User: What chemical problem does this site on the DUF4912 domain-containing protein from Metabacillus pose for a nanobody?
Target: MKPIENSKTTNIIRAQSTFCEDSLKIIAYPTCLLITWNILSTTKILLENILGEQFNDLHMRVILSKKSKQEQMTDFFISDPSGVLHLATIPTGIYNCELVVSNSHNETITVKRSNTIHFLQSKNHRCKEIQWEQLIDDPQMWLQAYSGYTVYE
Starting binder: QVQLVESGGGLVQAGDSLRLACAASGITGSLAYTGWFRQAPGKEREYIARISYDGSSTYYADSVKGRYTISRDNAKNTAYLQMNSLKPEDTANYYCAAIVYSGGTSSNTYELYWGQGTQVTVSS

A model of the two together, with the target as the first chain:
């Protein structure tokens, strides 16, 4: 069955089809970065088959890279095949990330690479470490709620 | 940059055979695994077959066992899916995926790539 060409009906079908591939994106906000990801169920099955362990026993990470003469990398261990990381206290820089999956023998597959962004930090941070959390809710719900996010100093 | 291109899809009659190809280009290392998936209208994408670089490890979904055969030609960086005794239920977009060794020096030297798909339509 071909996709429906009517734009109003197609919007519902196209919204569902936007999850027809794995995704990993970095979104820059005035004082933070959001990293969103989605791994298809078929990708989970492929990874289990090749890595030889059930997906719940596999280790997922987002590896954030800051471009410099010596590339700087920070690992964030994540759970769930889809989700959102909220990163605060991010220095100014050029960033991309990778979503990687490893088994208990440290065999590692890069599932997706993100876009690249240039983040301009408006605050002077003295903390060396990135403050982060993985948000529990559906990425779509969080992205809608973030539109009201405001940082006051 | 690695690219996967599927070919060999088309319109056929029930009982016919087709041979799909997944050609990889831009590879600086080796293809560790190549797999085939399909997505029928209104359904989730289904994992149907996989083959390792040396051909020693294969996988077939129960829905296609005995009718489909996966093979590869490493000189051409190409994997093939021979589909026999096709049924209308086999109508789908067929996608290849590959795990590529990129020749890096870190634990993330293997990377997953997807092709764009090729349509197979089986009429009764």
């Amino acid at each position: 069955m071909k996709p429906i060409e009517n734009s109003k009906t197609t919007n519902i079908i196209r919204a569902q089809s936007t999850f027809c591939e794995d995704s990993l994106k970095i979104i820059a906000y005035p004082t933070c970065l959001l990293i969103t990801w989605n791994i298809l169920s078929t990708t989970k099955i492929l990874l289990e088959n090749i890595l030889g362990e059930q997906f719940n026993d596999l280790h997922m990470r987002v590896i954030l890279s800051k471009k410099s003469k010596q590339e700087q990398m920070t690992d964030f261990f994540i759970s769930d095949p889809s989700g959102v990381l909220h990163l605060a206290t991010i220095p100014t820089g050029i960033y991309n990330c990778e979503l990687v999956v490893s088994n208990s023998h440290n065999e590692t597959i890069t599932v997706k690479r993100s876009n690249t962004i240039h983040f301009l930090q408006s605050k002077n941070h003295r903390c060396k470490e990135i403050q982060w959390e993985q948000l529990i809710d559906d990425p779509q719900m969080w992205l809608q709620a973030y539109s009201g996010y405001t940082v006051y100093e | 940059q690695v690219q996967l291109v599927e070919s060999g899809g088309g319109l056929v009659q029930a009982g016919d055979s087709l041979r799909l190809a997944c050609a990889a280009s831009g590879i600086t290392g080796s293809l560790a695994y190549t797999g085939w998936f399909r997505q029928a209208p209104g359904k989730e994408r289904e994992y149907i077959a996989r083959i390792s670089y040396d051909g020693s490890s294969t996988y077939y979904a129960d829905s296609v066992k005995g009718r489909y055969t996966i093979s590869r030609d490493n000189a051409k960086n190409t994997a093939y899916l021979q589909m026999n005794s096709l049924k209308p239920e086999d109508t789908a977009n067929y996608y290849c995926a590959a795990i590529v060794y990129s020749g890096g020096t870190s634990s993330n030297t293997y990377e997953l790539y997807w092709g764009q798909g090729t349509q197979v339509t089986v009429s009764s």

Reply: The binder must cover greasy helical side chains while satisfying the hydrogen bonds and charges of neighbouring strands. All structures and binding effects here come from computer models, not measurements. Numbering is sequential along each chain, not by an antibody scheme.

User: Does the Ser102→Lys/Gly103→Asp variant bind more tightly than the starting design?

Reply: Yes, it is predicted to, and it becomes the baseline. Neither CDR3 position had a lasting contact. Lys102 now forms a salt bridge with target Glu98 and a hydrogen bond to target Thr110, despite the nearby positive Arg113. Binder Asn108 and Tyr110 also gain backbone hydrogen bonds to target Thr108. Asp103 makes no stable contact, so lysine seems the likelier contributor, though neither is tested alone.

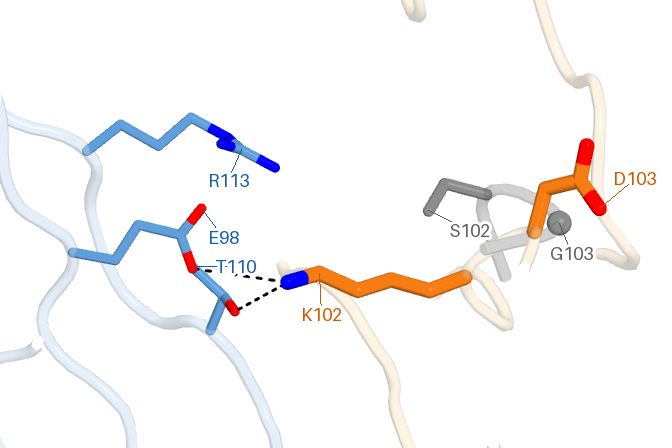
Ser102→Lys/Gly103→Asp with target Glu98, Thr110 and Arg113, showing old side chains in gray, new ones in orange and target residues in blue. Dashes in these pictures mark polar contacts in a single prediction; the text counts only contacts that most of the models share.

User: What happens to binding with Ile99→Lys?

Reply: Predicted binding gets much weaker. This CDR3 isoleucine rests against target Ile109, and with lysine the model finds no reliable binding arrangement. A charge probably fits poorly against that hydrocarbon surface.

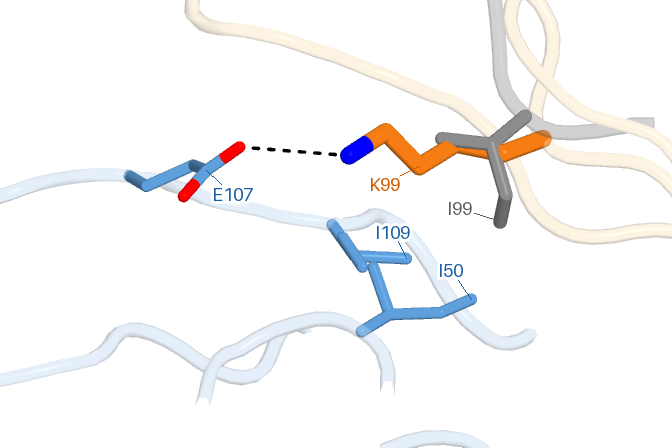
Ile99→Lys with target Ile50, Glu107 and Ile109.

User: Does Tyr110→Arg leave affinity intact?

Reply: No, predicted affinity drops. Binder Tyr110, in CDR3, lies against target Ile109 and pairs its backbone with target Thr108 and Thr110. Arginine keeps all but the Thr108 bond, while binder Lys102 loses its salt bridge and hydrogen bond. A flexible, charged chain may support this strand pairing less well than a ring.

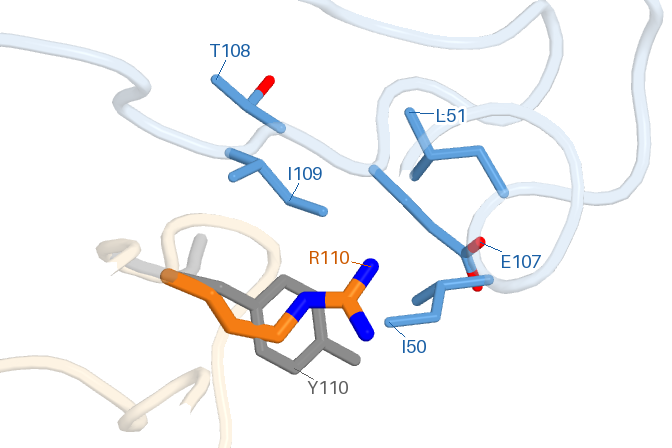
Tyr110→Arg with target Ile50, Leu51, Glu107, Thr108 and Ile109.

User: Is Thr109→Asn harmful or helpful?

Reply: Neither, the prediction suggests, so the baseline stays. This CDR3 threonine only grazes target Thr108, and asparagine has no lasting contact. Binder Asn108 gains a hydrogen bond to target Thr110 but leaves target Glu107, and Lys102 loses both its bonds. Either the changes offset each other or those bonds are dispensable.

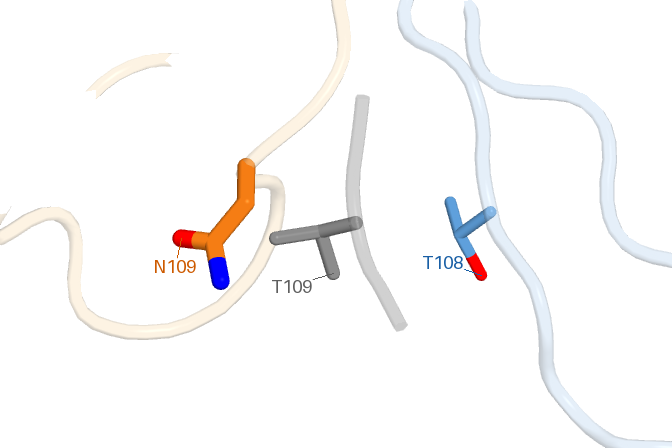
Thr109→Asn with target Thr108.

User: Where does Tyr110→Phe stand relative to the baseline?

Reply: Ahead in predicted binding, making it the new baseline. Phenylalanine keeps the packing against target Ile109 and both backbone bonds, so the contacts don't explain the gain. Possibly a ring without a hydroxyl is easier to bury in these greasy surroundings.

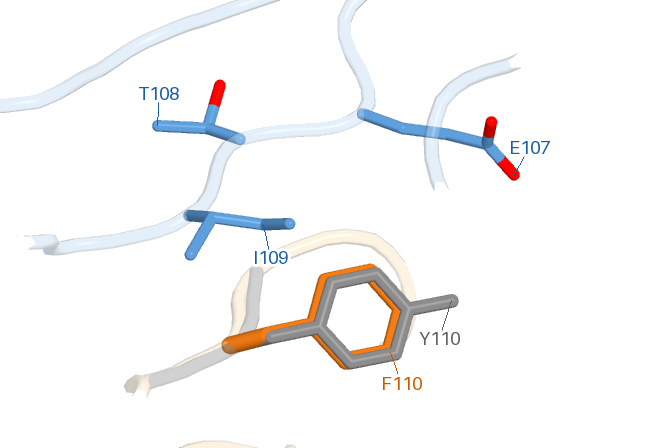
Tyr110→Phe with target Glu107, Thr108 and Ile109.

User: Does the Lys102→Tyr/Leu112→His variant bind more tightly than the baseline?

Reply: No, far less tightly in the prediction, with no dependable placement on the target. Tyrosine removes the charge that paired with target Glu98. Histidine puts a polar ring where CDR3's Leu112 nestles against target Leu46 and Val111 and bonds through its backbone to target Thr110. Either could be responsible.

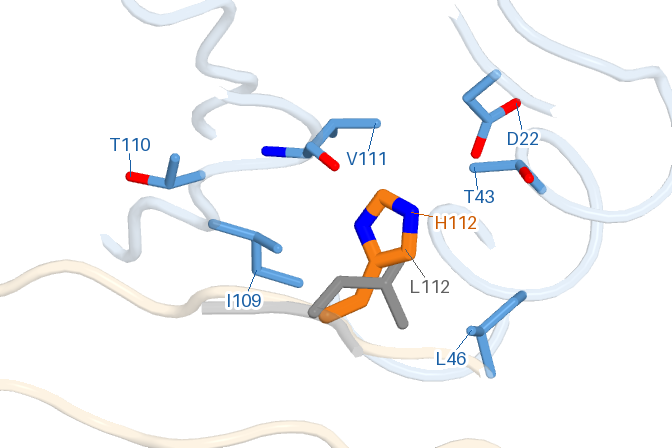
Leu112→His, with the variant laid onto the earlier design's pose, beside target Asp22, Thr43, Leu46, Ile109, Thr110 and Val111.

User: What happens if we go with Val100→Pro/Thr109→Asp?

Reply: Computed binding weakens sharply, and the contacts don't show why. CDR3 position 100 has no stable target contact either way, Asp109 only brushes target Thr108 and Thr110, and binder Ile99 even gains packing against target Ile50. Proline might strain the loop, or aspartate's charge might be unwelcome near the target's glutamates.

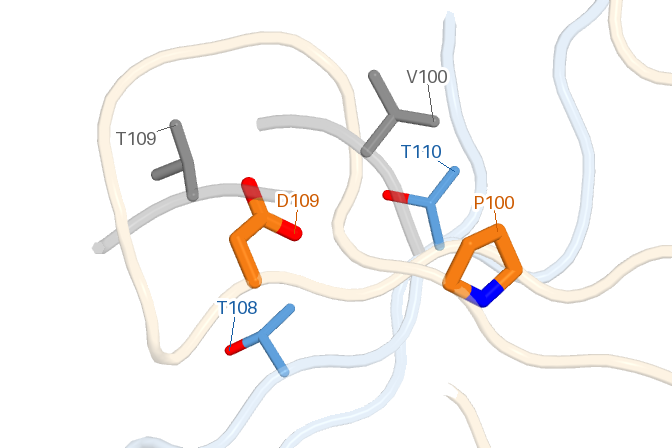
Val100→Pro/Thr109→Asp with target Thr108 and Thr110.

User: Does Ser52→Asn leave affinity intact?

Reply: Yes, predicted affinity is essentially unchanged, and serine stays. Neither side chain at this CDR2 position engages the target. Elsewhere, binder Arg45 gains a hydrogen bond to the backbone of target Cys20, while binder Asn108 loses one to the backbone of target Asn106.

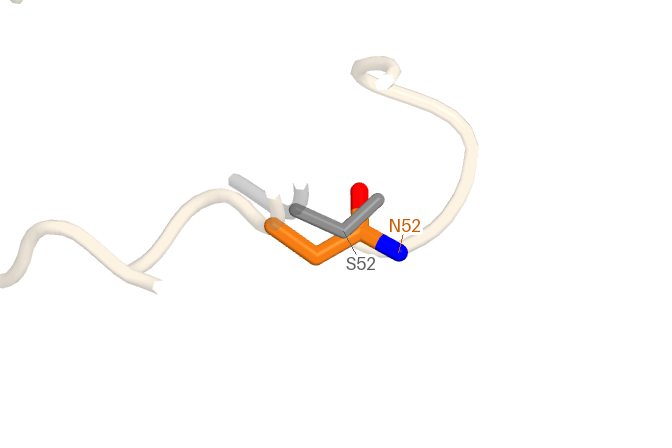
Ser52→Asn, with no target residue close enough to draw.

User: Is Tyr53→Arg/Val100→Pro harmful or helpful?

Reply: Apparently neither, by the prediction, so the pair is not kept. Neither CDR2 position 53 nor position 100 holds a target contact before or after, and binder Ile99 again reaches target Ile50. Proline is tolerated here, which points to Asp109, or its combination with proline, as the earlier problem.

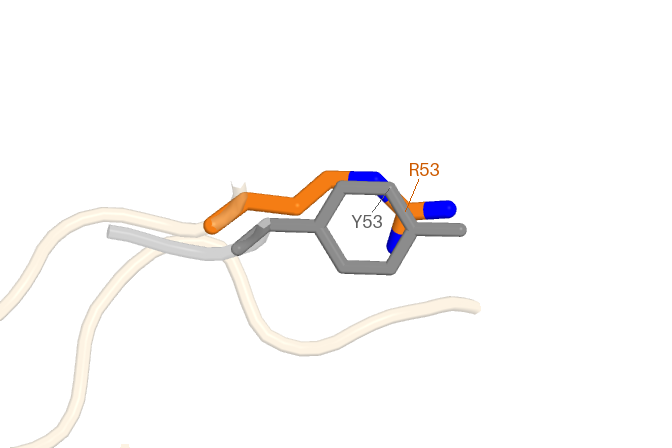
Tyr53→Arg, with no target residue close enough to draw.

User: Where does Leu112→Tyr stand against the baseline?

Reply: Far behind in predicted binding, with no convincing bound arrangement. Leucine sits against Leu46 on the target's helix and Val111 on its strand, where a larger ring with a hydroxyl probably cannot fit. This single replacement shows that position 112 is sensitive by itself.

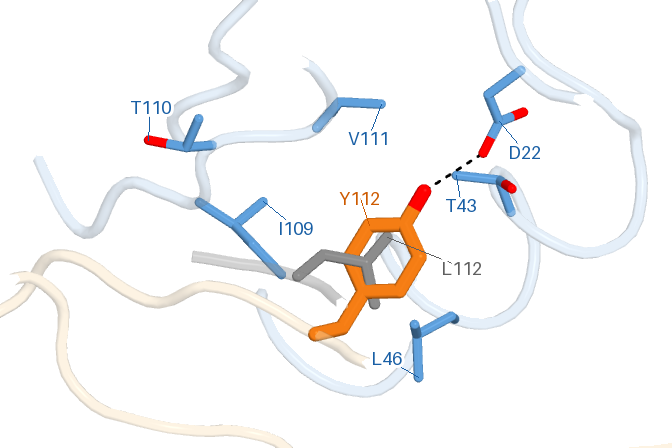
Leu112→Tyr with target Asp22, Thr43, Leu46, Ile109, Thr110 and Val111.

User: Does the Arg50→Ser/Glu111→Tyr variant bind more tightly than the baseline?

Reply: No, about as tightly in the model, and it is not adopted. CDR2's Arg50 hydrogen-bonds to target Asn49 and leans on target Ile50, whereas serine just skims Asn49. In CDR3, Tyr111 keeps glutamate's packing against target Thr110 and Arg113 but loses the salt bridge to the latter. There may be compensation: binder Tyr113 gains a hydrogen bond to that arginine, and binder Lys102 is no longer close to its like charge.

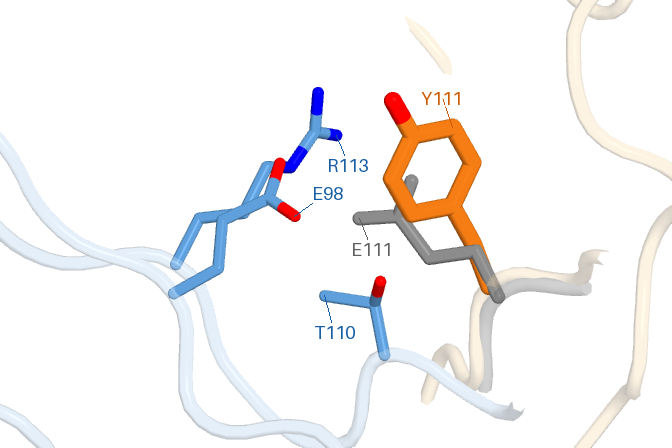
Glu111→Tyr with target Glu98, Thr110 and Arg113.

User: What happens to binding with Phe110→Val?

Reply: It is predicted to get much weaker. Valine keeps both backbone bonds and still touches target Ile109, but binder Asn108 loses its contacts with target Asn106 and Glu107. Being hydrophobic is apparently not enough, and the ring's broad surface may help seat the loop.

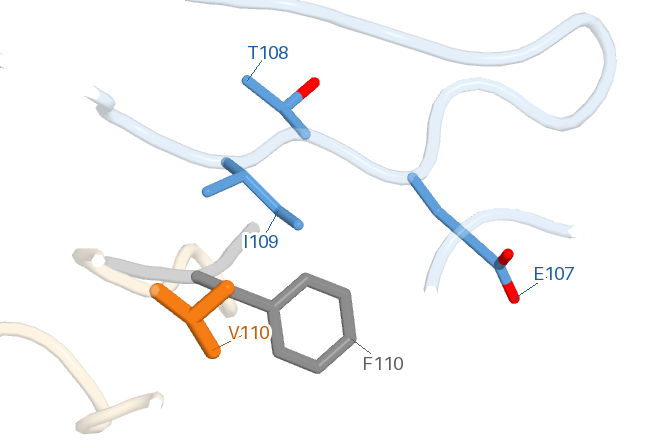
Phe110→Val with target Glu107, Thr108 and Ile109.

User: Does Tyr33→Ser/Arg50→His leave affinity intact?

Reply: No, modelled affinity falls. In CDR1, Ser33 still touches target Ile50, as the larger tyrosine did. Binder His50 rests against target Asn49 without arginine's hydrogen bond or Ile50 contact, and framework Tyr47 loses its hold on Asn49. Thinner coverage of the helix may be the cause, but the two replacements cannot be separated.

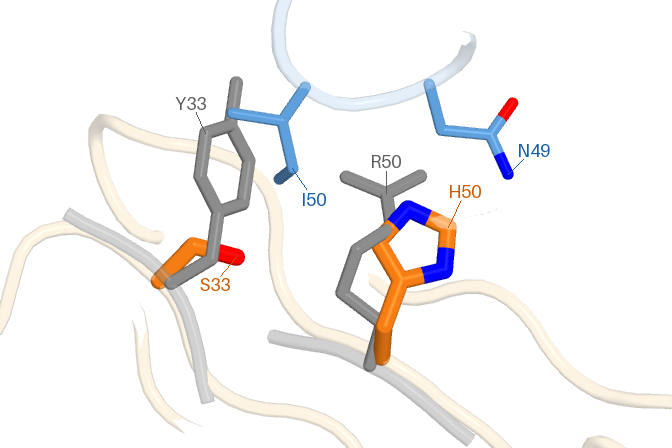
Tyr33→Ser/Arg50→His, with the old binder laid onto the new pose, beside target Asn49 and Ile50.

User: Is Asn108→Tyr/Leu112→Ile harmful or helpful?

Reply: Very harmful, the prediction suggests, leaving no trustworthy model of the complex. CDR3's Asn108 hydrogen-bonds to the backbones of target Asn106 and Thr108 and lies against Glu107, an arrangement a bulky ring could disturb. Isoleucine branches closer to the backbone than leucine and may fit poorly against target Leu46 and Val111. Neither can be blamed alone.

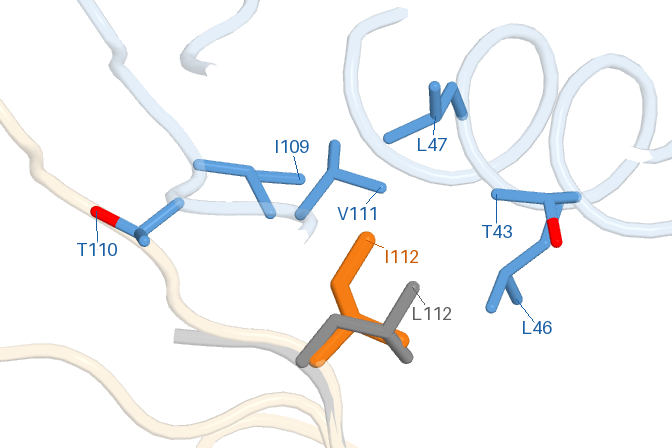
Leu112→Ile, with the variant laid onto the earlier design's pose, beside target Thr43, Leu46, Leu47, Ile109, Thr110 and Val111.

User: Where does Tyr53→Arg alone stand relative to the baseline?

Reply: Level in predicted binding, so tyrosine stays. Neither residue makes a lasting target contact. This suggests arginine was not masking a large cost of Pro100 in their joint trial.

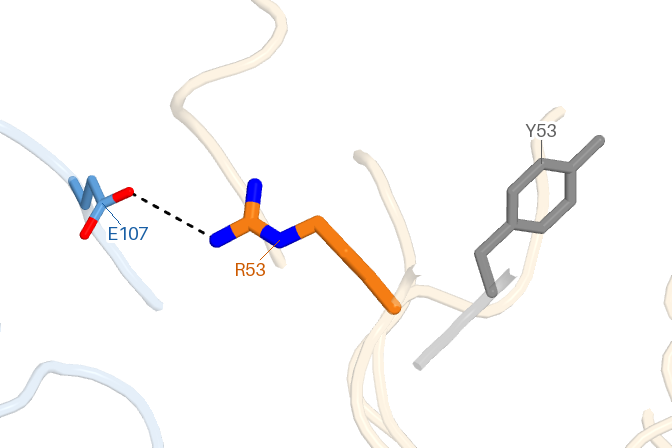
Tyr53→Arg with target Glu107.

User: Does the Arg50→Ile variant bind more tightly than the baseline?

Reply: No, it is predicted to bind about as tightly, and arginine stays. Isoleucine trades the hydrogen bond to target Asn49 for packing against target Leu46, Asn49 and Ile50, which may compensate. Binder Tyr47 again loses its Asn49 contacts, so that loss need not be costly.

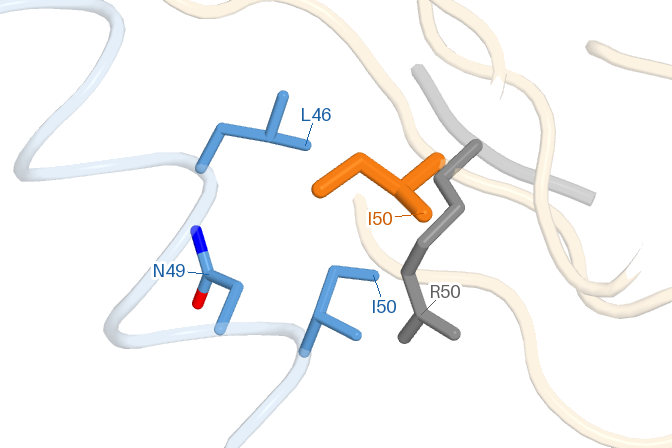
Arg50→Ile with target Leu46, Asn49 and Ile50.

User: Which design is best overall?

Reply: The one carrying Ser102→Lys/Gly103→Asp/Tyr110→Phe. It is predicted to bind far better than the start, with moderate confidence in the modelled interface.
Final binder: QVQLVESGGGLVQAGDSLRLACAASGITGSLAYTGWFRQAPGKEREYIARISYDGSSTYYADSVKGRYTISRDNAKNTAYLQMNSLKPEDTANYYCAAIVYKDGTSSNTFELYWGQGTQVTVSS

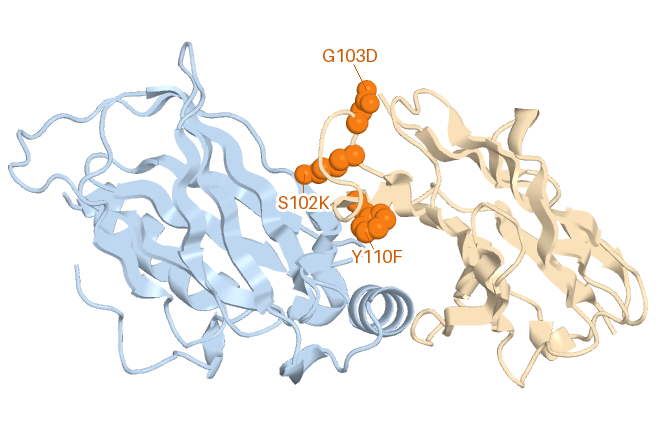
The final complex, with the target pale blue, the binder pale orange and side chains that differ from the start as orange spheres.

User: What does this target want from a binder?

Reply: The predictions favor a CDR3 whose residues 108, 110 and 112 pair backbones with the target strand at Thr108 and Thr110. Hydrophobic side chains support it: binder Ile99 and Phe110 against target Ile109, and binder Leu112 against target Leu46 and Val111. At binder position 110, phenylalanine does best, followed by tyrosine. Lys102 near target Glu98 is favored together with Asp103, though its salt bridge may not be essential.

Binder Tyr33, Phe37 and Tyr47 cover the target's helix with aromatic rings, although the last two are never varied. Binder position 50 accepts arginine or isoleucine, and positions 52 and 53 tolerate the replacements tried.

The predictions argue against lysine at binder position 99, arginine or valine at 110, tyrosine at 112 and probably aspartate at 109. Other changes to Leu112, and shrinking Tyr33, also call for caution, though that evidence comes only from paired replacements.